The target is a glycosyltransferase from Akkermansia.

Target sequence: MSVSVSIIVPCYNVAAYLDQCMESLAGQSMEDIEIICVNDGSSDRTAEILREWRDRDGRVRVIDRKNSGVSAARNSGMEAAAGKYIGFVDPDDVVERNMFRRCLMRPWKKMRT

Starting minibinder sequence: MSKEEVFKQINELIERLKRRFGRVLIIPGPDADEEEALQLLKNVLENNPGIEMSEEEMREVVEELEERFRRLR

Modelled complex:
């Protein structure tokens, strides 16, 4: 199955927010996604939470790197991305269930019969 | 030009777009053609009705992304 969108989530010390964000991404109505989480050398429980999500959902990938800042984390995610489109979601946000489906569907496909 | 410099330019564009589009940013990747990239931007704008971007601006964004991704290869 090909990946339509690679969702890049740059993570640094976000353990308090991460589960809500990941629940919103794993629950997207668009199924042909990959979720690339880049752990930018976190010192809290971020890495542990990301490993749990990777084990729970096969579309979740985790990249561990030494802390080098959000731009470097995005670069790592973009280099790994296999999707035709690239999404950027901050780990302290929650994404509406149909966000990627609505943005990636062609207009004529949005009309349901 | 080094890959680091190209990535810096891409990140500056991403930050500019995030300030305009907000919480979630979706862009065309290197494998999207011009028609696909423009359609993506039109869909994103349709789902964010408070944001105005002309067709000319959309083409400029697509051209900038295409140029930067090309230089990474």
């Amino acid at each position: 199955m090909s990946v339509s969108v690679s969702i890049i989530v740059p993570c640094y010390n976000v353990a308090a927010y991460l589960d809500q964000c990941m629940e919103s991404l794993a629950g997207q109505s668009m199924e042909d996604i990959e979720i690339i989480c880049v752990n930018d050398g976190s010192s809290d429980r971020t890495a542990e939470i990301l490993r749990e999500w990777r084990d729970r959902d096969g579309r979740v990938r985790v990249i561990d790197r030494k802390n080098s800042g959000v731009s470097a984390a995005r670069n790592s995610g973009m280099e790994a991305a296999a999707g035709k489109y690239i999404g950027f979601v901050d780990p302290d946000d929650v994404v509406e269930r149909n966000m990627f489906r609505r943005c990636l569907m062609r207009p004529w496909k949005k009309m349901r019969t | 030009m080094s890959k680091e410099e190209v990535f810096k330019q891409i990140n500056e564009l991403i930050e500019r777009l995030k300030r305009r589009f907000g919480r979630v940013l979706i862009i065309p990747g290197p494998d999207a053609d011009e028609e696909e990239a423009l359609q993506l931007l039109k869909n994103v704008l349709e789902n964010n009705p408070g944001i105005e971007m002309s067709e000319e601006e959309m083409r400029e964004v697509v051209e900038e992304l295409e140029e930067r991704f090309r230089r990474l290869r």

All structures and binding effects described here, however plausible, were computed rather than measured.

## Variant 1: V24A and E46A

The binder's loop residue V24 lay against target V89 and V95, while E46, in helix 2, made no lasting contact. Adding V24A and E46A was predicted to make binding tighter, and this variant became the running best. A24 only grazed target F88, V89, D93 and M99, but binder I26 gained contact with V5 and Y85, and L40 with C103. A smaller loop residue may have let the adjoining strand settle closer, although neither swap was tested alone.

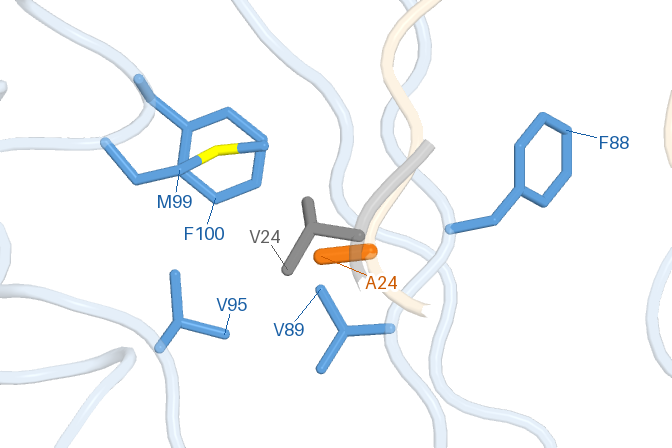
V24A near target F88, V89, V95 and M99, with the old side chain gray, the new one orange and target residues blue. In every panel, a dashed line is a polar contact in that particular model; a bond that most other predictions lack is treated as absent in the text.

## Variant 2: L40E and N47E

In helix 2, L40 rested on target Y85 and C103, and N47 touched R102 and hydrogen-bonded to K110. The L40E/N47E variant was thought to be far less able to bind. Neither glutamate held a contact, and the binder shifted, with helix 1 and the strand losing some packing. A carboxylate probably suited the nonpolar site of L40 poorly, though N47E may have shared the blame.

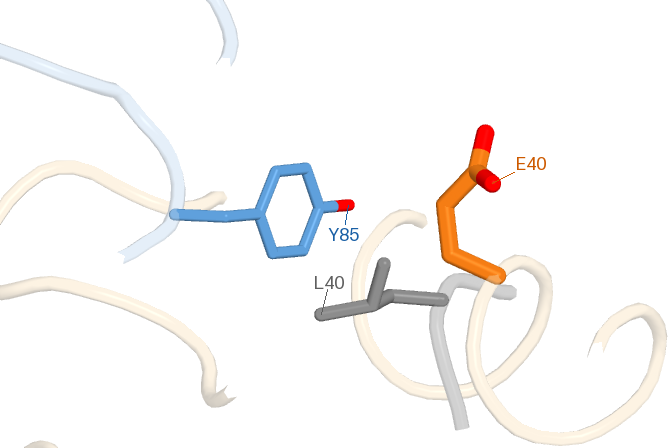
L40E beside target Y85, with the old binder superimposed on the new pose.

## Variant 3: R23K and L40Q

Loop residue R23 formed a salt bridge with target D92, and L40 lay on Y85 and C103. With R23K and L40Q, predicted affinity fell sharply. K23 touched target D93 without a salt bridge, Q40 reached Y85 and L104, and binder I26 lost V5 and Y85. Lysine may have lacked arginine's reach, and a polar amide may have disturbed the hydrophobic packing.

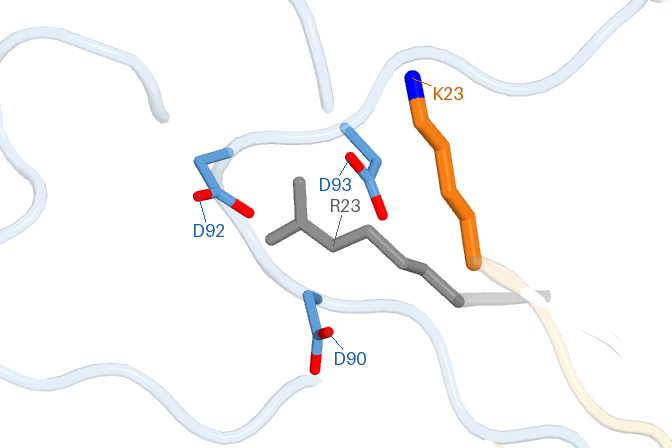
R23K near target D90, D92 and D93.

## Variant 4: R23Y and E36R

R23 paired with target D92, and E36, in helix 2, paired with and lay against target K84. Once evaluated, R23Y/E36R was predicted to bind much more weakly than the running best. Y23 lay on target M99, and R36 only brushed Y85 and W108. Both salt bridges disappeared, and a positive charge near K84 was probably unwelcome.

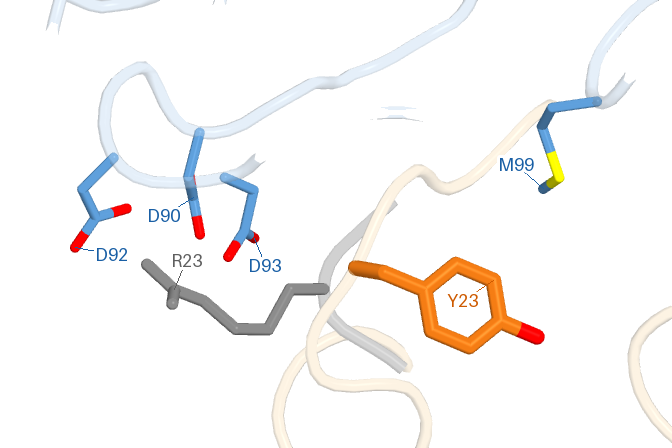
R23Y among target D90, D92, D93 and M99.

## Variant 5: F7N and I10R

In helix 1, F7 covered target N75, M78 and E79, and I10 touched M78. Adding F7N and I10R was expected to make little difference to binding, so neither was kept. Both new residues hydrogen-bonded to target N75, and N7 also touched S71. Polar bonds may have offset the lost packing against M78.

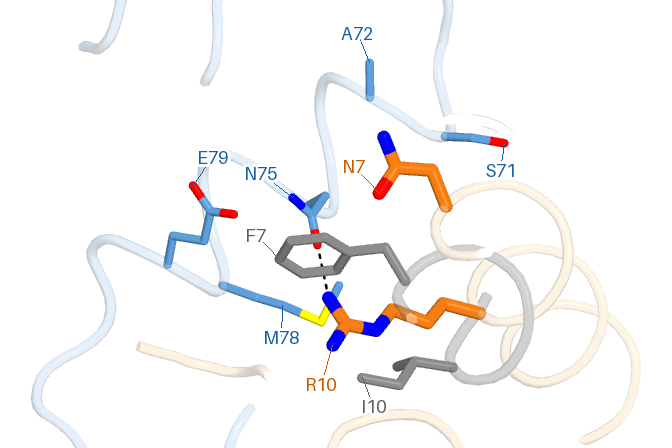
F7N and I10R near target S71, N75, M78 and E79.

## Variant 6: N11S and I26W

N11, in helix 1, touched target S71 and hydrogen-bonded to R74 and N75. I26, in the strand, sat among target V5, Y85, F100 and C103. The N11S/I26W variant was thought to leave the binder far less able to bind. No reliable placement emerged, so its contacts were unknown. Tryptophan may have overfilled the pocket, or serine may have been too short for the hydrogen bonds.

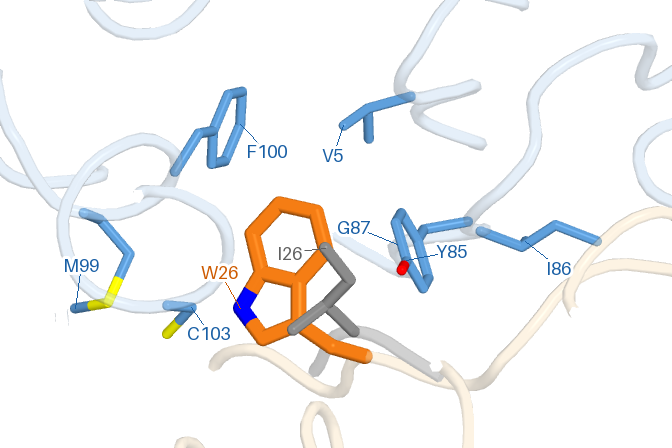
I26W with target V5, Y85, F100 and C103.

## Variant 7: F7Y and K18N

F7 lay across target N75, M78 and E79. K18, also in helix 1, formed a salt bridge with target D90, despite the like charge of R74 nearby. With F7Y and K18N, computed affinity dropped. Y7 kept N75 and M78 but not E79, and N18 held no contact. Losing the D90 charge pair was a plausible cause, though the tyrosine could also have contributed.

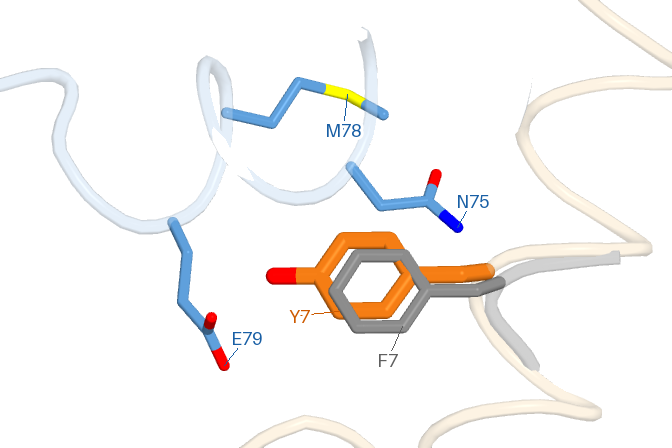
F7Y against target N75, M78 and E79.

## Variant 8: I10Y and L40V

I10 touched target M78, and L40 touched Y85 and C103. On evaluation, I10Y/L40V was predicted to bind far more weakly than the running best. The binder could not be placed with any certainty, leaving no contacts to explain the result. Valine is shorter than leucine and less favorable in helices, while tyrosine may have crowded helix 1.

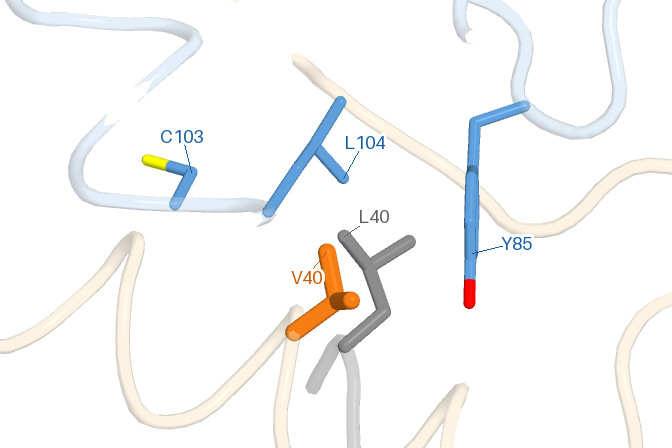
L40V near target Y85, C103 and L104.

## Variant 9: R23K and I26M

R23 bridged to target D92, and I26 occupied the pocket of V5, Y85, F100 and C103. Adding R23K and I26M was predicted to weaken binding. K23 merely grazed target D93, whereas M26 kept the pocket contacts and added L104. The lost salt bridge or methionine's flexibility could have been responsible. The drop was smaller than with R23K/L40Q, suggesting that L40Q had carried a cost of its own.

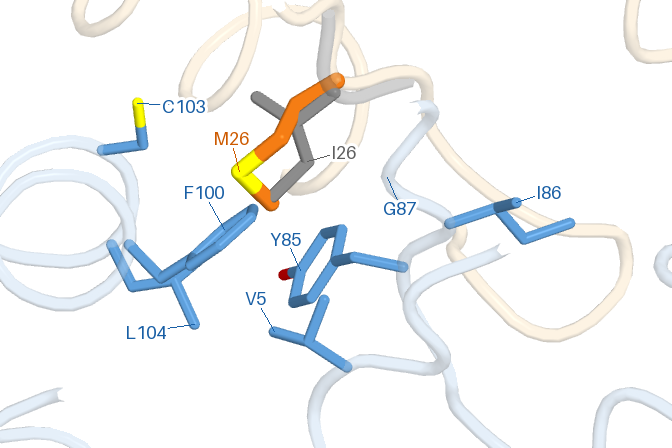
I26M among target V5, Y85, F100, C103 and L104.

## Variant 10: F7I and E36H

F7 contacted target N75, M78 and E79, and E36 formed a salt bridge with K84. The F7I/E36H variant was thought to be much less able to bind. I7 retained only N75, and H36 scarcely reached K84 and Y85. Unlike F7N/I10R, this pair gave up packing with no new hydrogen bonds in return. The missing K84 salt bridge may also have mattered, as with E36R.

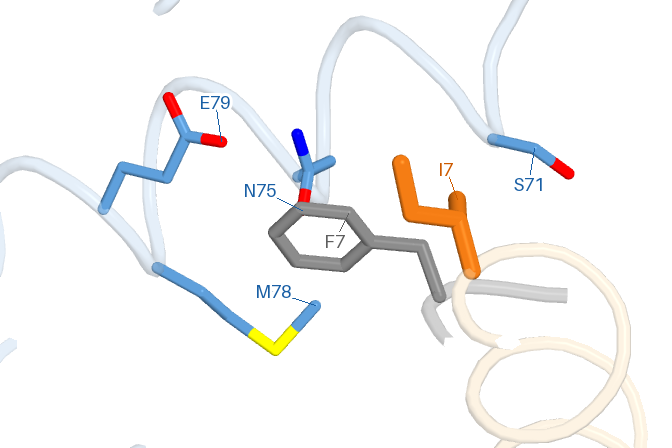
F7I near target N75, M78 and E79.

## Variant 11: E15D and L25I

E15, in helix 1, formed a salt bridge with target R74. L25, in the strand, met target F88 through both a backbone hydrogen bond and its side chain. With E15D and L25I, predicted affinity rose, and the variant became the running best. D15 and I25 made the same contacts as before, so these did not explain the gain. Isoleucine's preference for strands or aspartate's lower flexibility might have helped.

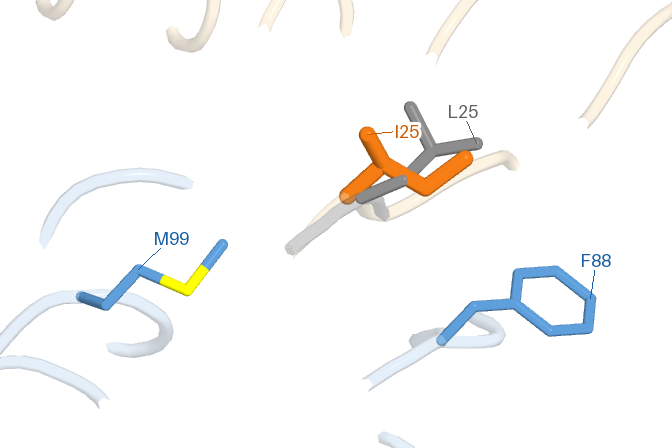
L25I beside target F88 and M99.

## Variant 12: A24G and I27P

In the running best, A24 rested on target M99. Strand residue I27 hydrogen-bonded to the backbone of target I86 and lay against I86 and F88. When evaluated, A24G/I27P was predicted to bind far more weakly. No dependable binding position was found. Proline has no backbone NH and probably disrupted the strand pairing, while glycine may have loosened the loop.

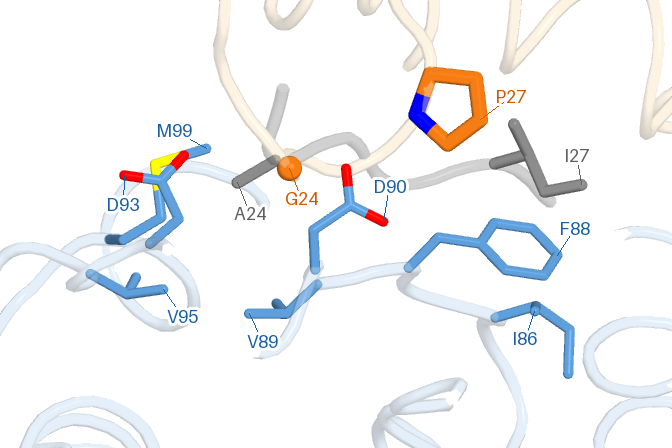
A24G and I27P near target I86, F88, V89 and M99.

## Variant 13: V44M and S54T

V44, in helix 2, only skimmed target C103, and loop residue S54 had no lasting contact. Adding V44M and S54T was expected to leave binding about the same, and neither was retained. M44 still just skimmed C103, and T54 stayed uninvolved, so both positions seemed peripheral.

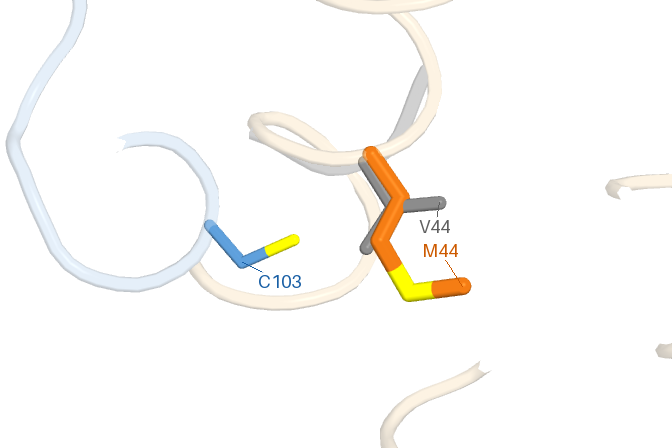
V44M beside target C103.

## Variant 14: L13I and K18R

In helix 1, L13 made no persistent contact, while K18 paired with target D90 close to R74. The L13I/K18R variant was thought to be about as able to bind as the running best, which stood. I13 remained uninvolved, and R18 kept both the salt bridge and the nearby like charge. Either basic residue apparently served.

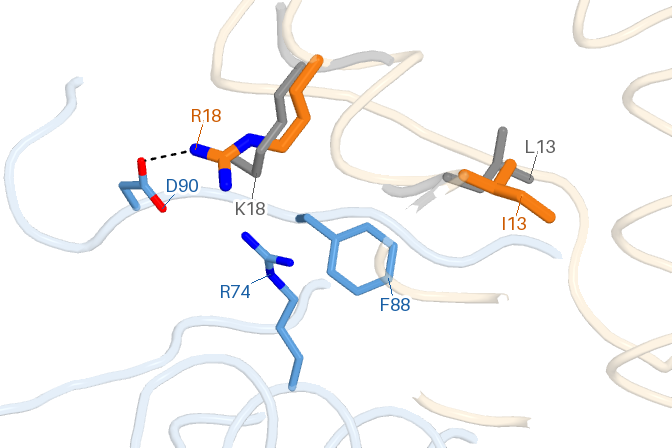
K18R and L13I, with target R74, F88 and D90.

## Variant 15: D15E and A24V

D15 paired with target R74, and A24 touched M99. With D15E and A24V, both returns to starting residues, computed affinity fell steeply. E15 kept its salt bridge, and V24 went back to target V89 and V95. Binder R23 traded its bridges to D90 and D92 for one to D93, and I26 lost V5. This partly mirrored variant 1, suggesting that valine displaced the loop and strand, although D15E was not excluded as a cause.

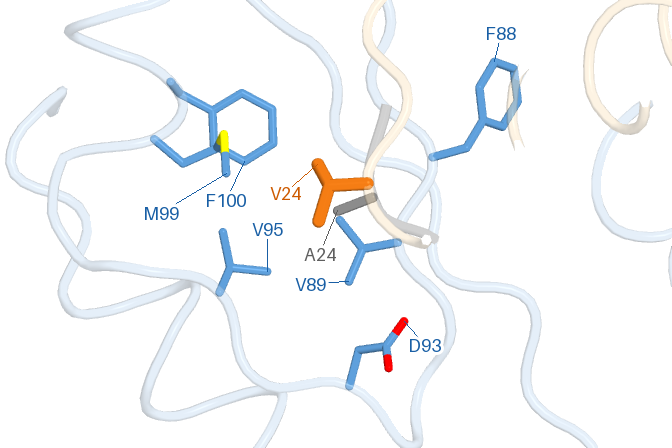
A24V among target V89, D93, V95 and M99.

## Variant 16: K18R and V61I

K18 bridged to target D90 near R74, and V61, in helix 3, made no lasting contact. On evaluation, K18R/V61I was predicted to bind about as strongly as the running best and was not adopted. R18 again preserved the salt bridge, and I61 remained uninvolved, consistent with charge mattering more than shape at position 18.

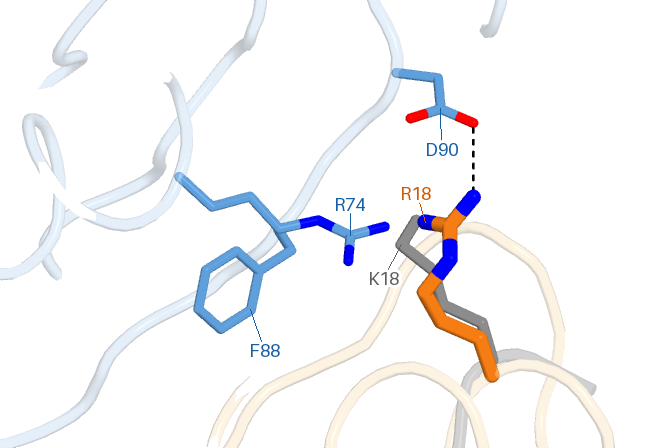
K18R near target R74, F88 and D90.

## Variant 17: F7R and I26M

F7 spanned target N75, M78 and E79, and I26 contacted V5, Y85, F100 and C103. Adding F7R and I26M was predicted to make binding weaker. R7 touched only N75. M26 again added target L104, but binder I27 lost its packing against I86. Both I26M variants fared worse, hinting that branched isoleucine suited the strand better, though the swap was never isolated.

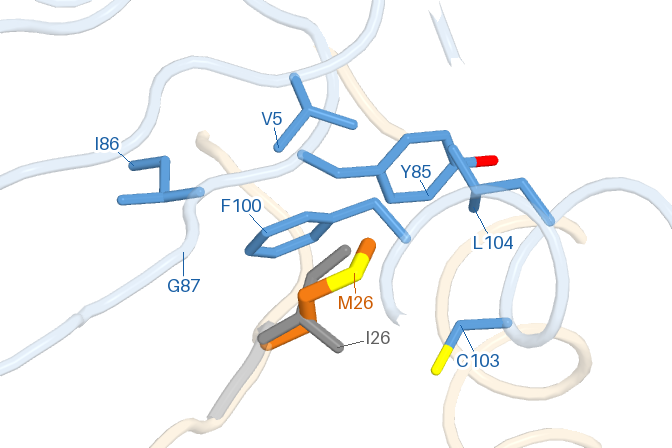
I26M within the site formed by target V5, Y85, F100, C103 and L104.

## What the predictions favored

The best design was variant 11, carrying E15D, V24A, L25I and E46A. Its interface was modelled with confidence, and it was predicted to bind far better than the starting design.

Final sequence: MSKEEVFKQINELIDRLKRRFGRAIIIPGPDADEEEALQLLKNVLANNPGIEMSEEEMREVVEELEERFRRLR

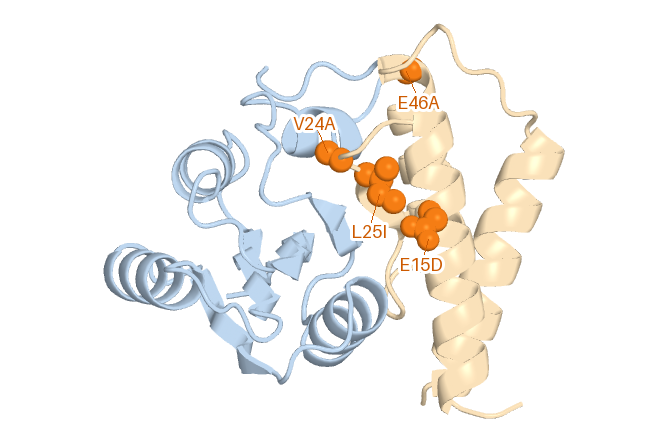
The final complex, with the target pale blue, the binder pale orange and side chains that differ from the start as orange spheres.

Because swaps came in pairs, preferences at single positions remained inferences. The predictions favored a binder strand of isoleucines at 25 to 27, paired with the backbone of target I86 and F88, with I26 filling the pocket of V5, Y85, F100 and C103. Beside it they favored a small alanine at 24 and a hydrophobic leucine at 40, against target Y85 and C103.

Around this core, they favored complementary charges: R23 for target D90 and D92, lysine or arginine at 18 for D90, D15 for R74, and E36 for K84. In helix 1, F7, I10 and I14 covered target M78, and N11 hydrogen-bonded to R74 and N75. The polar pair N7/R10 was a comparable alternative, and conservative swaps at 13, 44, 54 and 61 were tolerated.

The predictions argued against proline or a bulky aromatic in the strand, valine or glycine at 24, a polar or shorter residue at 40, and removing the salt bridges at 18, 23 or 36.